# A Nanobody on a *Paenibacillus* Metallophosphoesterase: Side Chains at an Interface

## The starting design and how it sits

The binder in this study is a nanobody, a single antibody domain that meets its partner through three loops, CDR1, CDR2 and CDR3. Its target is a metallophosphoesterase from *Paenibacillus*, possibly represented here by one domain of the full protein. Enzymes of this family use bound metal ions to cleave phosphate esters. Structures and outcomes alike are computed, not measured, so experiments could tell a different story.

Target sequence: MKRTIMISDIHGCIDQLNQMLHCIKFNSIDDQLILLGDYVDRGPNSKAVVDKVIELVSMHNAIALRGNHDQRLVDLINNDSALIRSKFIEHGGIQTLQSYCDINNMNNEISDEILNQAKDTIKTFLVIT

Starting nanobody sequence: QVQLVESGGGLAKPGGSLRLSCVATGTSSSIGPGGWYRQAPGKDRELVAEITYGGTAAYADSVKGRFTISRDDAKNAVYLQMSDLKSEDTAVYYCNINLFIPNPRYLKSRAYWGQGTRVTVSS

Predicted starting complex, target first:
């Protein structure tokens, strides 16, 4: 019999995710990992968390659900509007763009150039959804 | 239905080269990690090379520096370039490709295997 492990609200905290998996001695043969969403926004490295989630799904039999923060990123890439940008920024999305893009500007603005760069770097992950 | 189509095997001389190809057909889904395994007569199947979704490759020690794994996401393909072939590389080679299952609510993947392609290295 195997454990079922549920993790939520990672919000870009890749080091904490890795520490948790290590501490619980996660074993992809014996454990079923279910990731409940909210992988991006606020924290320091949303890109690394997303890459880890993809690895856990594809190599370690994890199942990853989409949370509200993840959906806002999908909406920004697919259906960009002033309202969508505003909600994305309000909920900590600038940190997500910073993790995917080489952004030097800290004005809490999303330019079309930045959005296109983000779109190119996360395109394959969003297609999966 | 999903099928992995392997090609590029055959007969080679020692020191020669072959390029194995594995293409996932029957799906619009993006490929995840891929890899190549081999099984020589009388031996267990062993990992040869693997490549992550992000493009990071890893190799068995016996093939490091001689084999190169790569991926082409536009073609849903994984390749194994085999150089400086040796008689001990003789085996049936199997590709493995994980495909992401399309679902709007969650991300999951499923592993698929090719039928095997024979590589023979002999003078």
């Amino acid at each position: 019999m195997k454990r079922t492990i549920m993790i939520s609200d990672i919000h870009g905290c890749i080091d904490q995710l890795n520490q948790m998996l290590h501490c619980i001695k996660f074993n992809s043969i014996d454990d079923q990992l279910i990731l409940l969403g909210d992988y991006v926004d606020r924290g320091p490295n949303s890109k690394a968390v997303v890459d880890k989630v993809i690895e856990l799904v594809s190599m370690h039999n994890a199942i990853a659900l989409r949370g509200n923060h993840d959906q806002r990123l999908v909406d920004l890439i697919n259906n960009d509007s002033a309202l969508i940008r505003s909600k994305f920024i309000e909920h900590g999305g600038i940190q997500t763009l910073q993790s995917y893009c080489d952004i030097n500007n800290m004005n809490n603005e999303i330019s079309d150039e930045i959005l296109n760069q983000a779109k190119d770097t996360i395109k394959t992950f969003l297609v999966i959804t | 239905q999903v099928q992995l189509v392997e090609s590029g095997g055959g007969l080679a001389k020692p020191g020669g080269s072959l390029r194995l190809s594995c293409v996932a057909t029957g799906t619009s889904s993006s490929i995840g990690p891929g890899g190549w395994y081999r099984q020589a007569p009388g031996k267990d199947r062993e990992l040869v090379a693997e490549i992550t979704y992000g493009g990071t490759a890893a190799y068995a020690d016996s093939v490091k520096g001689r084999f190169t794994i790569s991926r082409d996401d536009a073609k849903n393909a994984v390749y194994l370039q085999m150089s400086d072939l040796k008689s001990e590389d003789t085996a049936v080679y199997y590709c493995n490709i994980n495909l992401f299952i399309p679902n709007p609510r969650y991300l999951k993947s499923r592993a698929y295997w090719g039928q095997g392609t024979r590589v023979t290295v002999s003078s």

Residues are numbered sequentially along each chain, not by an antibody scheme.

The starting nanobody sits on a largely greasy patch of the target. One part is a helix carrying I54, V57, S58 and M59; another is a strand carrying I63, A64 and L65. T124 lies in a second helix, and I128 in a loop near the end of the chain.

CDR3 does most of the work. Its F100 rests on I54, V57 and S58, while Y106 covers I63 and L65. L107 lies against V57 and I128, and its backbone hydrogen-bonds with the backbone of A64. K108 lies along I63. The side chain of S109 hydrogen-bonds to the backbone of V57 and also touches S58. From the other loops, P33 in CDR1 meets S58 and M59, and Y53 in CDR2 meets I54 and T124.

Each trial below alters the best design so far, called the incumbent. A replacement is carried forward only if the altered design becomes the new incumbent.

## CDR3 along the helix and strand

The first trial is P102A, a replacement in the middle of CDR3. It is favored by the calculation, by a plain margin, and becomes the incumbent. P102 has no steady contact with the target, and A102 only grazes T129. Elsewhere, L107 gains contact with F125 while Y106 loses I63. With one contact gained and another lost, the model leaves the improvement largely unexplained.

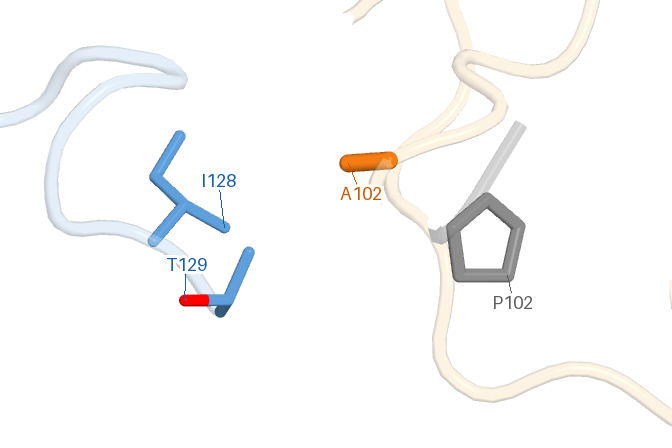
Close-up of P102A with the target's I128 and T129; the old side chain is gray, the new one orange and the target's residues blue. In every panel, a dashed line is a polar contact in that particular model; the description keeps to bonds found in a majority of the models.

Next comes S109L, toward the far end of CDR3. This variant is predicted to bind far more weakly, and the incumbent stays. S109 is a small residue whose side chain hydrogen-bonds to the backbone of V57 while touching that same residue. With leucine, the model finds no reliable placement, so no new contacts can be read. The likely problem is bulk, since leucine is much larger than serine.

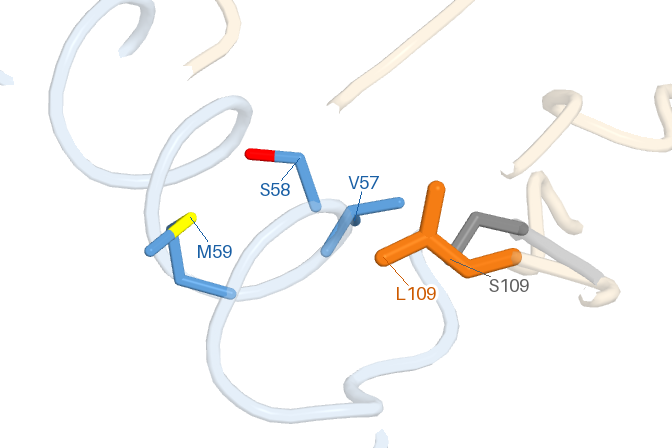
Close-up of S109L, laid onto the earlier design's pose, with the target's V57, S58 and M59.

L107W changes the neighboring position. The calculation disfavors it strongly, and it is not kept. In the incumbent, L107 lies against V57 and F125, and its backbone pairs with that of A64. Leucine suits these nonpolar neighbors. Tryptophan is nonpolar over most of its surface too, but much larger, and the prediction loses its confident arrangement. Size is again the simplest inference.

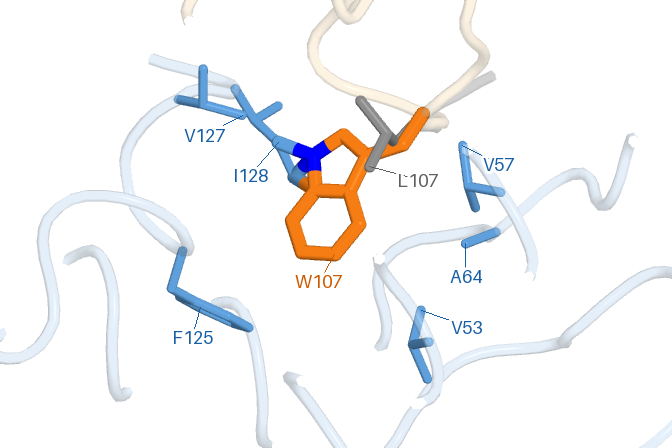
Close-up of L107W with the target's V53, V57, A64, F125, V127 and I128.

One position earlier in the loop, the trial is Y106L. This version ranks plainly lower than the incumbent and is dropped. Y106 covers L65 on the target's strand; L106 still reaches L65 and touches I63 as well, but L107 loses its contact with F125. Nonpolar contact at 106 is therefore not enough by itself. Leucine lacks tyrosine's broad aromatic ring, which may account for part of the loss.

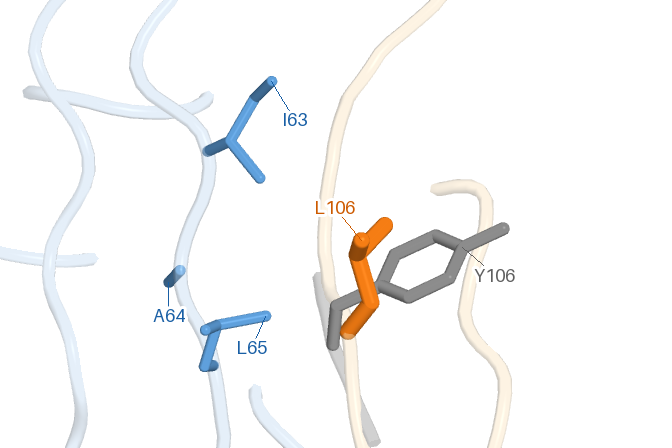
Close-up of Y106L with the target's I63, A64 and L65.

R105K then exchanges one positively charged side chain for another. The modelled interaction is essentially unchanged, and the incumbent stands. Residue 105 meets R66 of the target through a hydrogen bond between the two backbones, which is present with either side chain. Since the charge is also conserved, a neutral result is unsurprising.

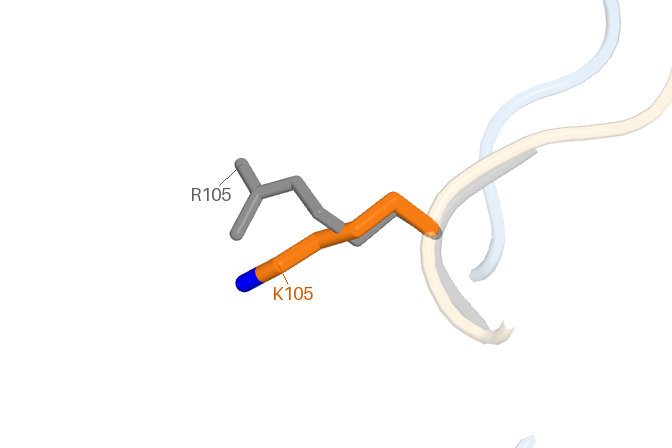
Close-up of R105K, where no target residue is close enough to be drawn.

## CDR1 at the edge, CDR3 at the center

The study moves to CDR1 with S30P. This replacement leaves the predicted ranking about level, so it is not adopted. S30 merely brushes I128 of the target, and P30 has no steady contact at all. L107, in CDR3, picks up I128 instead. So little rests on residue 30 in the model that losing its serine probably costs little.

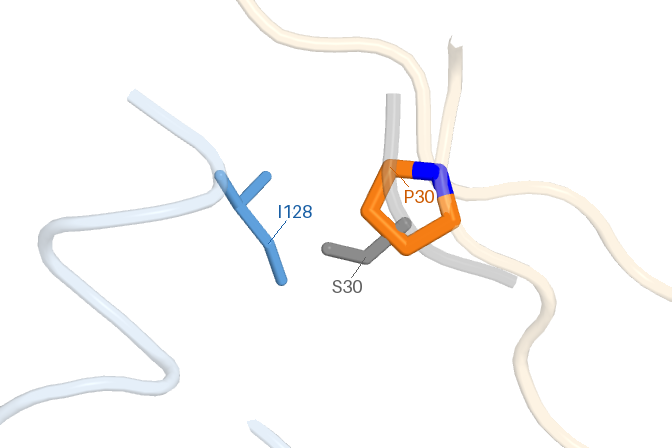
Close-up of S30P with the target's I128.

L107Y returns to the leucine of CDR3. The variant is expected to be a far weaker binder than the incumbent, which remains in place. The contacts at stake are those with V57 and F125 and the backbone pairing with A64. Tyrosine, like tryptophan, is larger than leucine and aromatic, and here too the model cannot settle on a dependable placement. Taken together, the two trials suggest that this site has little room for a large ring.

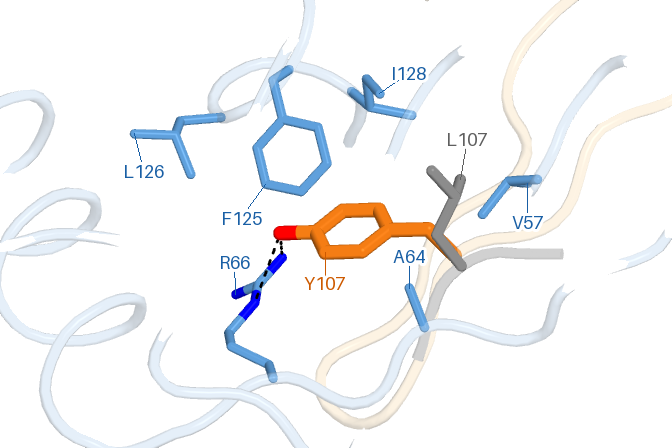
Close-up of L107Y with the target's V57, A64, R66, F125, L126 and I128.

N103S trims a polar residue near the middle of the same loop. It ranks about equal to the incumbent and is not carried forward. N103 lightly touches the target's R66, whereas S103 lightly touches T129. One marginal contact gives way to another, and both side chains are polar and uncharged, which fits the lack of any clear change.

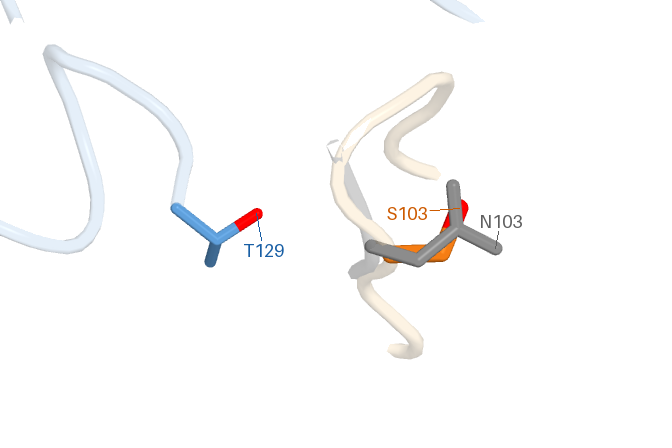
Close-up of N103S with the target's T129.

S109Q brings a longer polar side chain to residue 109. It is predicted to bind much more weakly, and the incumbent holds. Glutamine can form hydrogen bonds, as serine can, yet the model offers no trustworthy arrangement in which it replaces serine's bond to the backbone of V57. Polarity alone evidently does not rescue the position. Glutamine's greater size, a trait it shares with leucine, is the more likely obstacle.

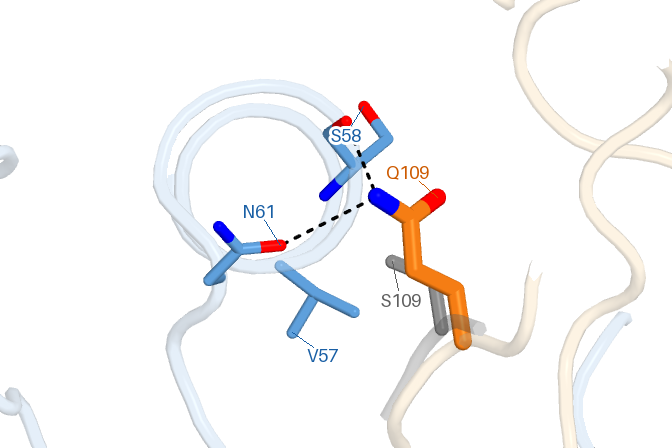
Close-up of S109Q with the target's V57, S58 and N61.

F100S/Y106D replaces two aromatic residues of CDR3 at once. The calculation ranks the pair far lower, and neither replacement is kept. F100 lies over I54, V57 and S58 of the helix, and Y106 over L65 of the strand. Serine is small and polar, and aspartate is negatively charged, so both are poor substitutes for aromatic surface on nonpolar residues. The interface is no longer confidently placed, but this trial cannot show which replacement does more of the harm.

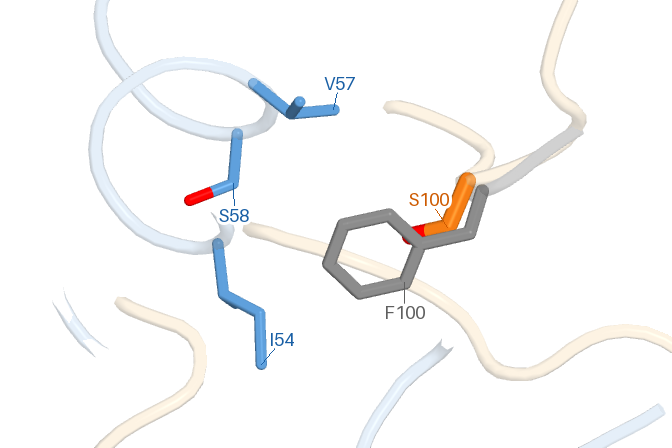
Close-up of F100S, laid onto the earlier design's pose, with the target's I54, V57 and S58.

## Pairs across CDR1 and CDR3

S30T/S109D joins a CDR1 replacement to one in CDR3. The modelled interaction becomes far weaker, and the incumbent remains. S30 only skims I128, while S109 holds the backbone of V57 through its side chain. Neither new residue is placed with confidence. Aspartate is both larger than serine and negatively charged, so residue 109 is the likelier source of trouble, although the two replacements are not tested apart.

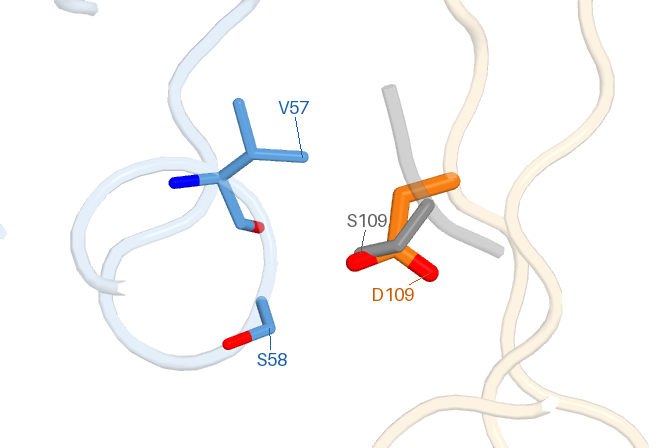
Close-up of S109D, laid onto the earlier design's pose, with the target's V57 and S58.

N98R/R105Y alters two positions within CDR3. The pair ranks plainly higher, and both replacements join P102A in the new incumbent. N98 has no steady contact with the target, while R98 lightly touches S58 and N61. Y105 keeps the backbone pairing with R66. Elsewhere, F100 gains V127, and L107 exchanges F125 for I128. Arginine's longer reach may help at residue 98, but the gain belongs to the pair and cannot be divided.

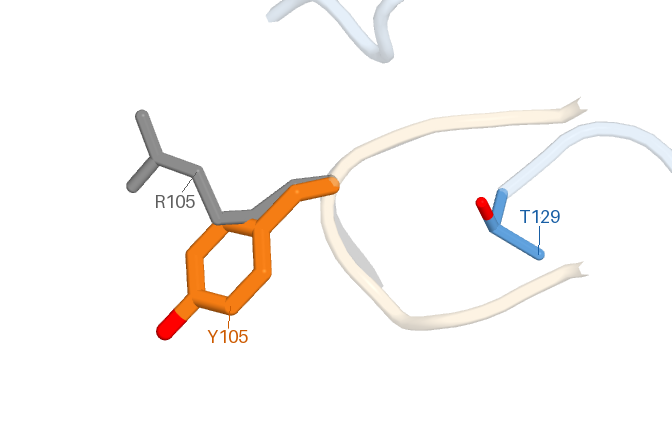
Close-up of R105Y with the target's T129.

S109A removes the hydroxyl group from residue 109. The result is a near tie, and the incumbent keeps its serine. The side chain's hydrogen bond to the backbone of V57 disappears, but A109 rests against V57 instead. That bond is evidently not indispensable in the calculation. Alanine is small, as serine is, which fits the idea that compactness matters most here.

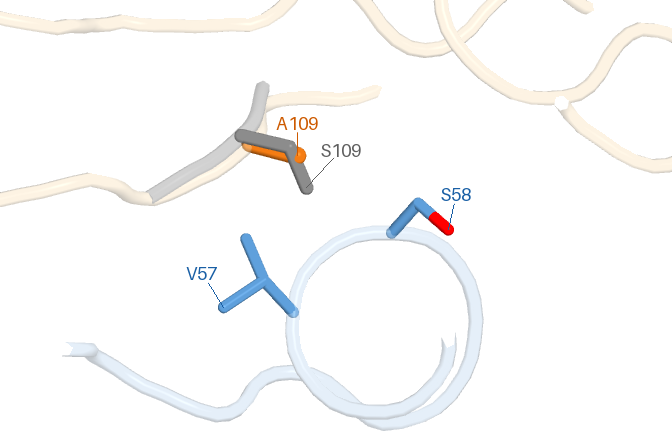
Close-up of S109A with the target's V57 and S58.

## CDR1 and CDR2 over the helix

P33Y places an aromatic side chain in CDR1. It is predicted to bind much more tightly, and it becomes part of the incumbent. P33 touches S58 and M59 of the target; Y33 concentrates on M59. In CDR3, A102 gains I128 while F100 gives up V127. Tyrosine offers a larger, aromatic surface to the nonpolar methionine, a plausible source of improvement, though the listed contacts alone hardly account for its size.

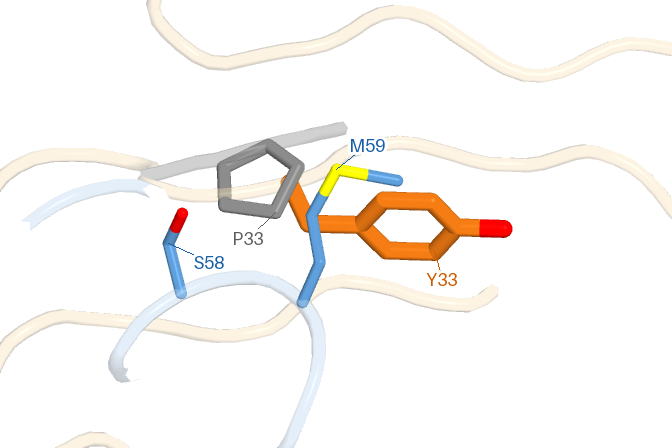
Close-up of P33Y with the target's S58 and M59.

Y33K/T52Y changes that CDR1 position again, together with a residue in CDR2. This pair is expected to be a plainly weaker binder, and the incumbent is retained. Y33 and T52 both rest on M59. In the variant, Y52 keeps that contact, but K33 only skims S58 and M59, and A102 loses I128. Lysine's charged, non-aromatic side chain seems less suited to methionine than tyrosine is, yet the joint test leaves the share of each replacement unknown.

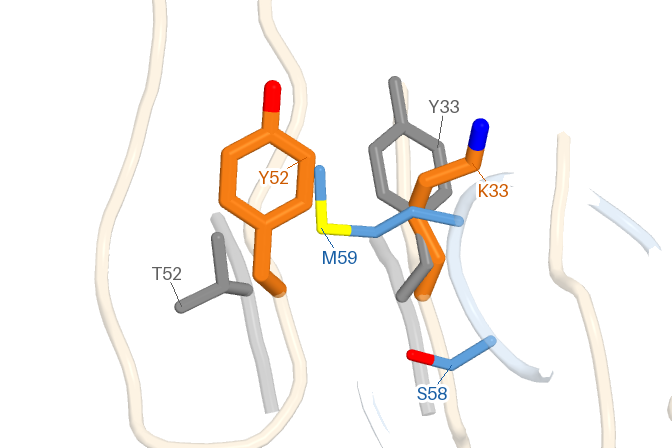
Close-up of Y33K and T52Y with the target's S58 and M59.

G32A/K108R pairs a small change in CDR1 with a charge-preserving one in CDR3. The calculation finds no meaningful difference, so neither is adopted. G32 only grazes S58, whereas A32 makes fuller contact with it. R108 lies along I63 just as K108 does. L107 swaps I128 for F125, and A102 loses I128. These mixed shifts fit a neutral result, though opposing effects of the two replacements could also be hidden in it.

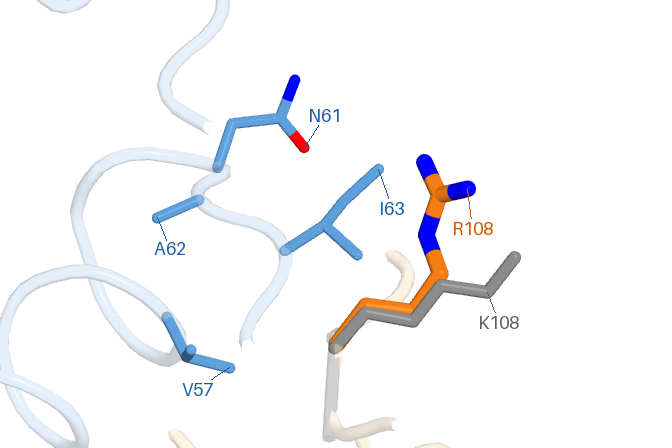
Close-up of K108R with the target's V57, N61, A62 and I63.

## The complete complex

The best design overall is therefore the incumbent formed at P33Y, carrying P33Y, N98R, P102A and R105Y relative to the start. It is predicted to bind far more tightly than the starting nanobody, and its modelled interface is confident. In this model, R98 also forms a hydrogen bond with N61 of the target.

Final nanobody sequence: QVQLVESGGGLAKPGGSLRLSCVATGTSSSIGYGGWYRQAPGKDRELVAEITYGGTAAYADSVKGRFTISRDDAKNAVYLQMSDLKSEDTAVYYCNIRLFIANPYYLKSRAYWGQGTRVTVSS

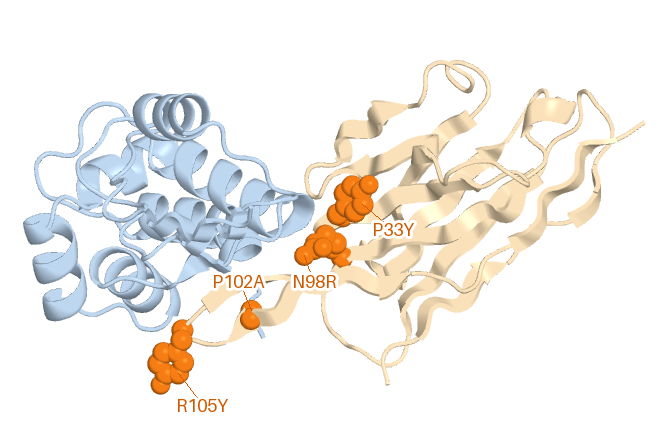
The whole final complex, with the target in pale blue, the binder in pale orange and the side chains that differ from the start as orange spheres.

## What this target wants from a binder

The predictions favor a binder that covers the target's nonpolar helix and strand with well-sized side chains and keeps its backbone pairing intact.

The tightest demands are at 107 and 109. Residue 107 favors leucine, which fits among V57, F125 and I128 while its backbone pairs with A64; tryptophan and tyrosine are both strongly disfavored. Residue 109 favors something small beside V57. Serine and alanine rank about equally, while leucine and glutamine fare far worse. Aspartate looks unsuitable too, though it is tried only alongside S30T.

Aromatic surface appears valuable at 33, 100 and 106. Tyrosine at 33 clearly outranks proline over M59, and lysine there looks less suitable, with the doubt that it arrives together with T52Y. At 106, tyrosine is preferred to leucine against L65. Phenylalanine at 100 covers I54, V57 and S58, but its importance is inferred from contacts and from a double replacement. Y53, over I54 and T124, is never tested.

At 102, alanine is favored over proline for reasons the contacts do not make clear. Arginine at 98 and tyrosine at 105 are favored as a pair; lysine in place of arginine at 105 had made no difference. Residues 30 and 103 seem tolerant, since proline at 30 and serine at 103 are neutral. Alanine at 32 and arginine at 108 are neutral only in combination.

What the predictions advise against is bulk at 107 or 109, and giving up aromatic surface where the binder covers the target's nonpolar residues.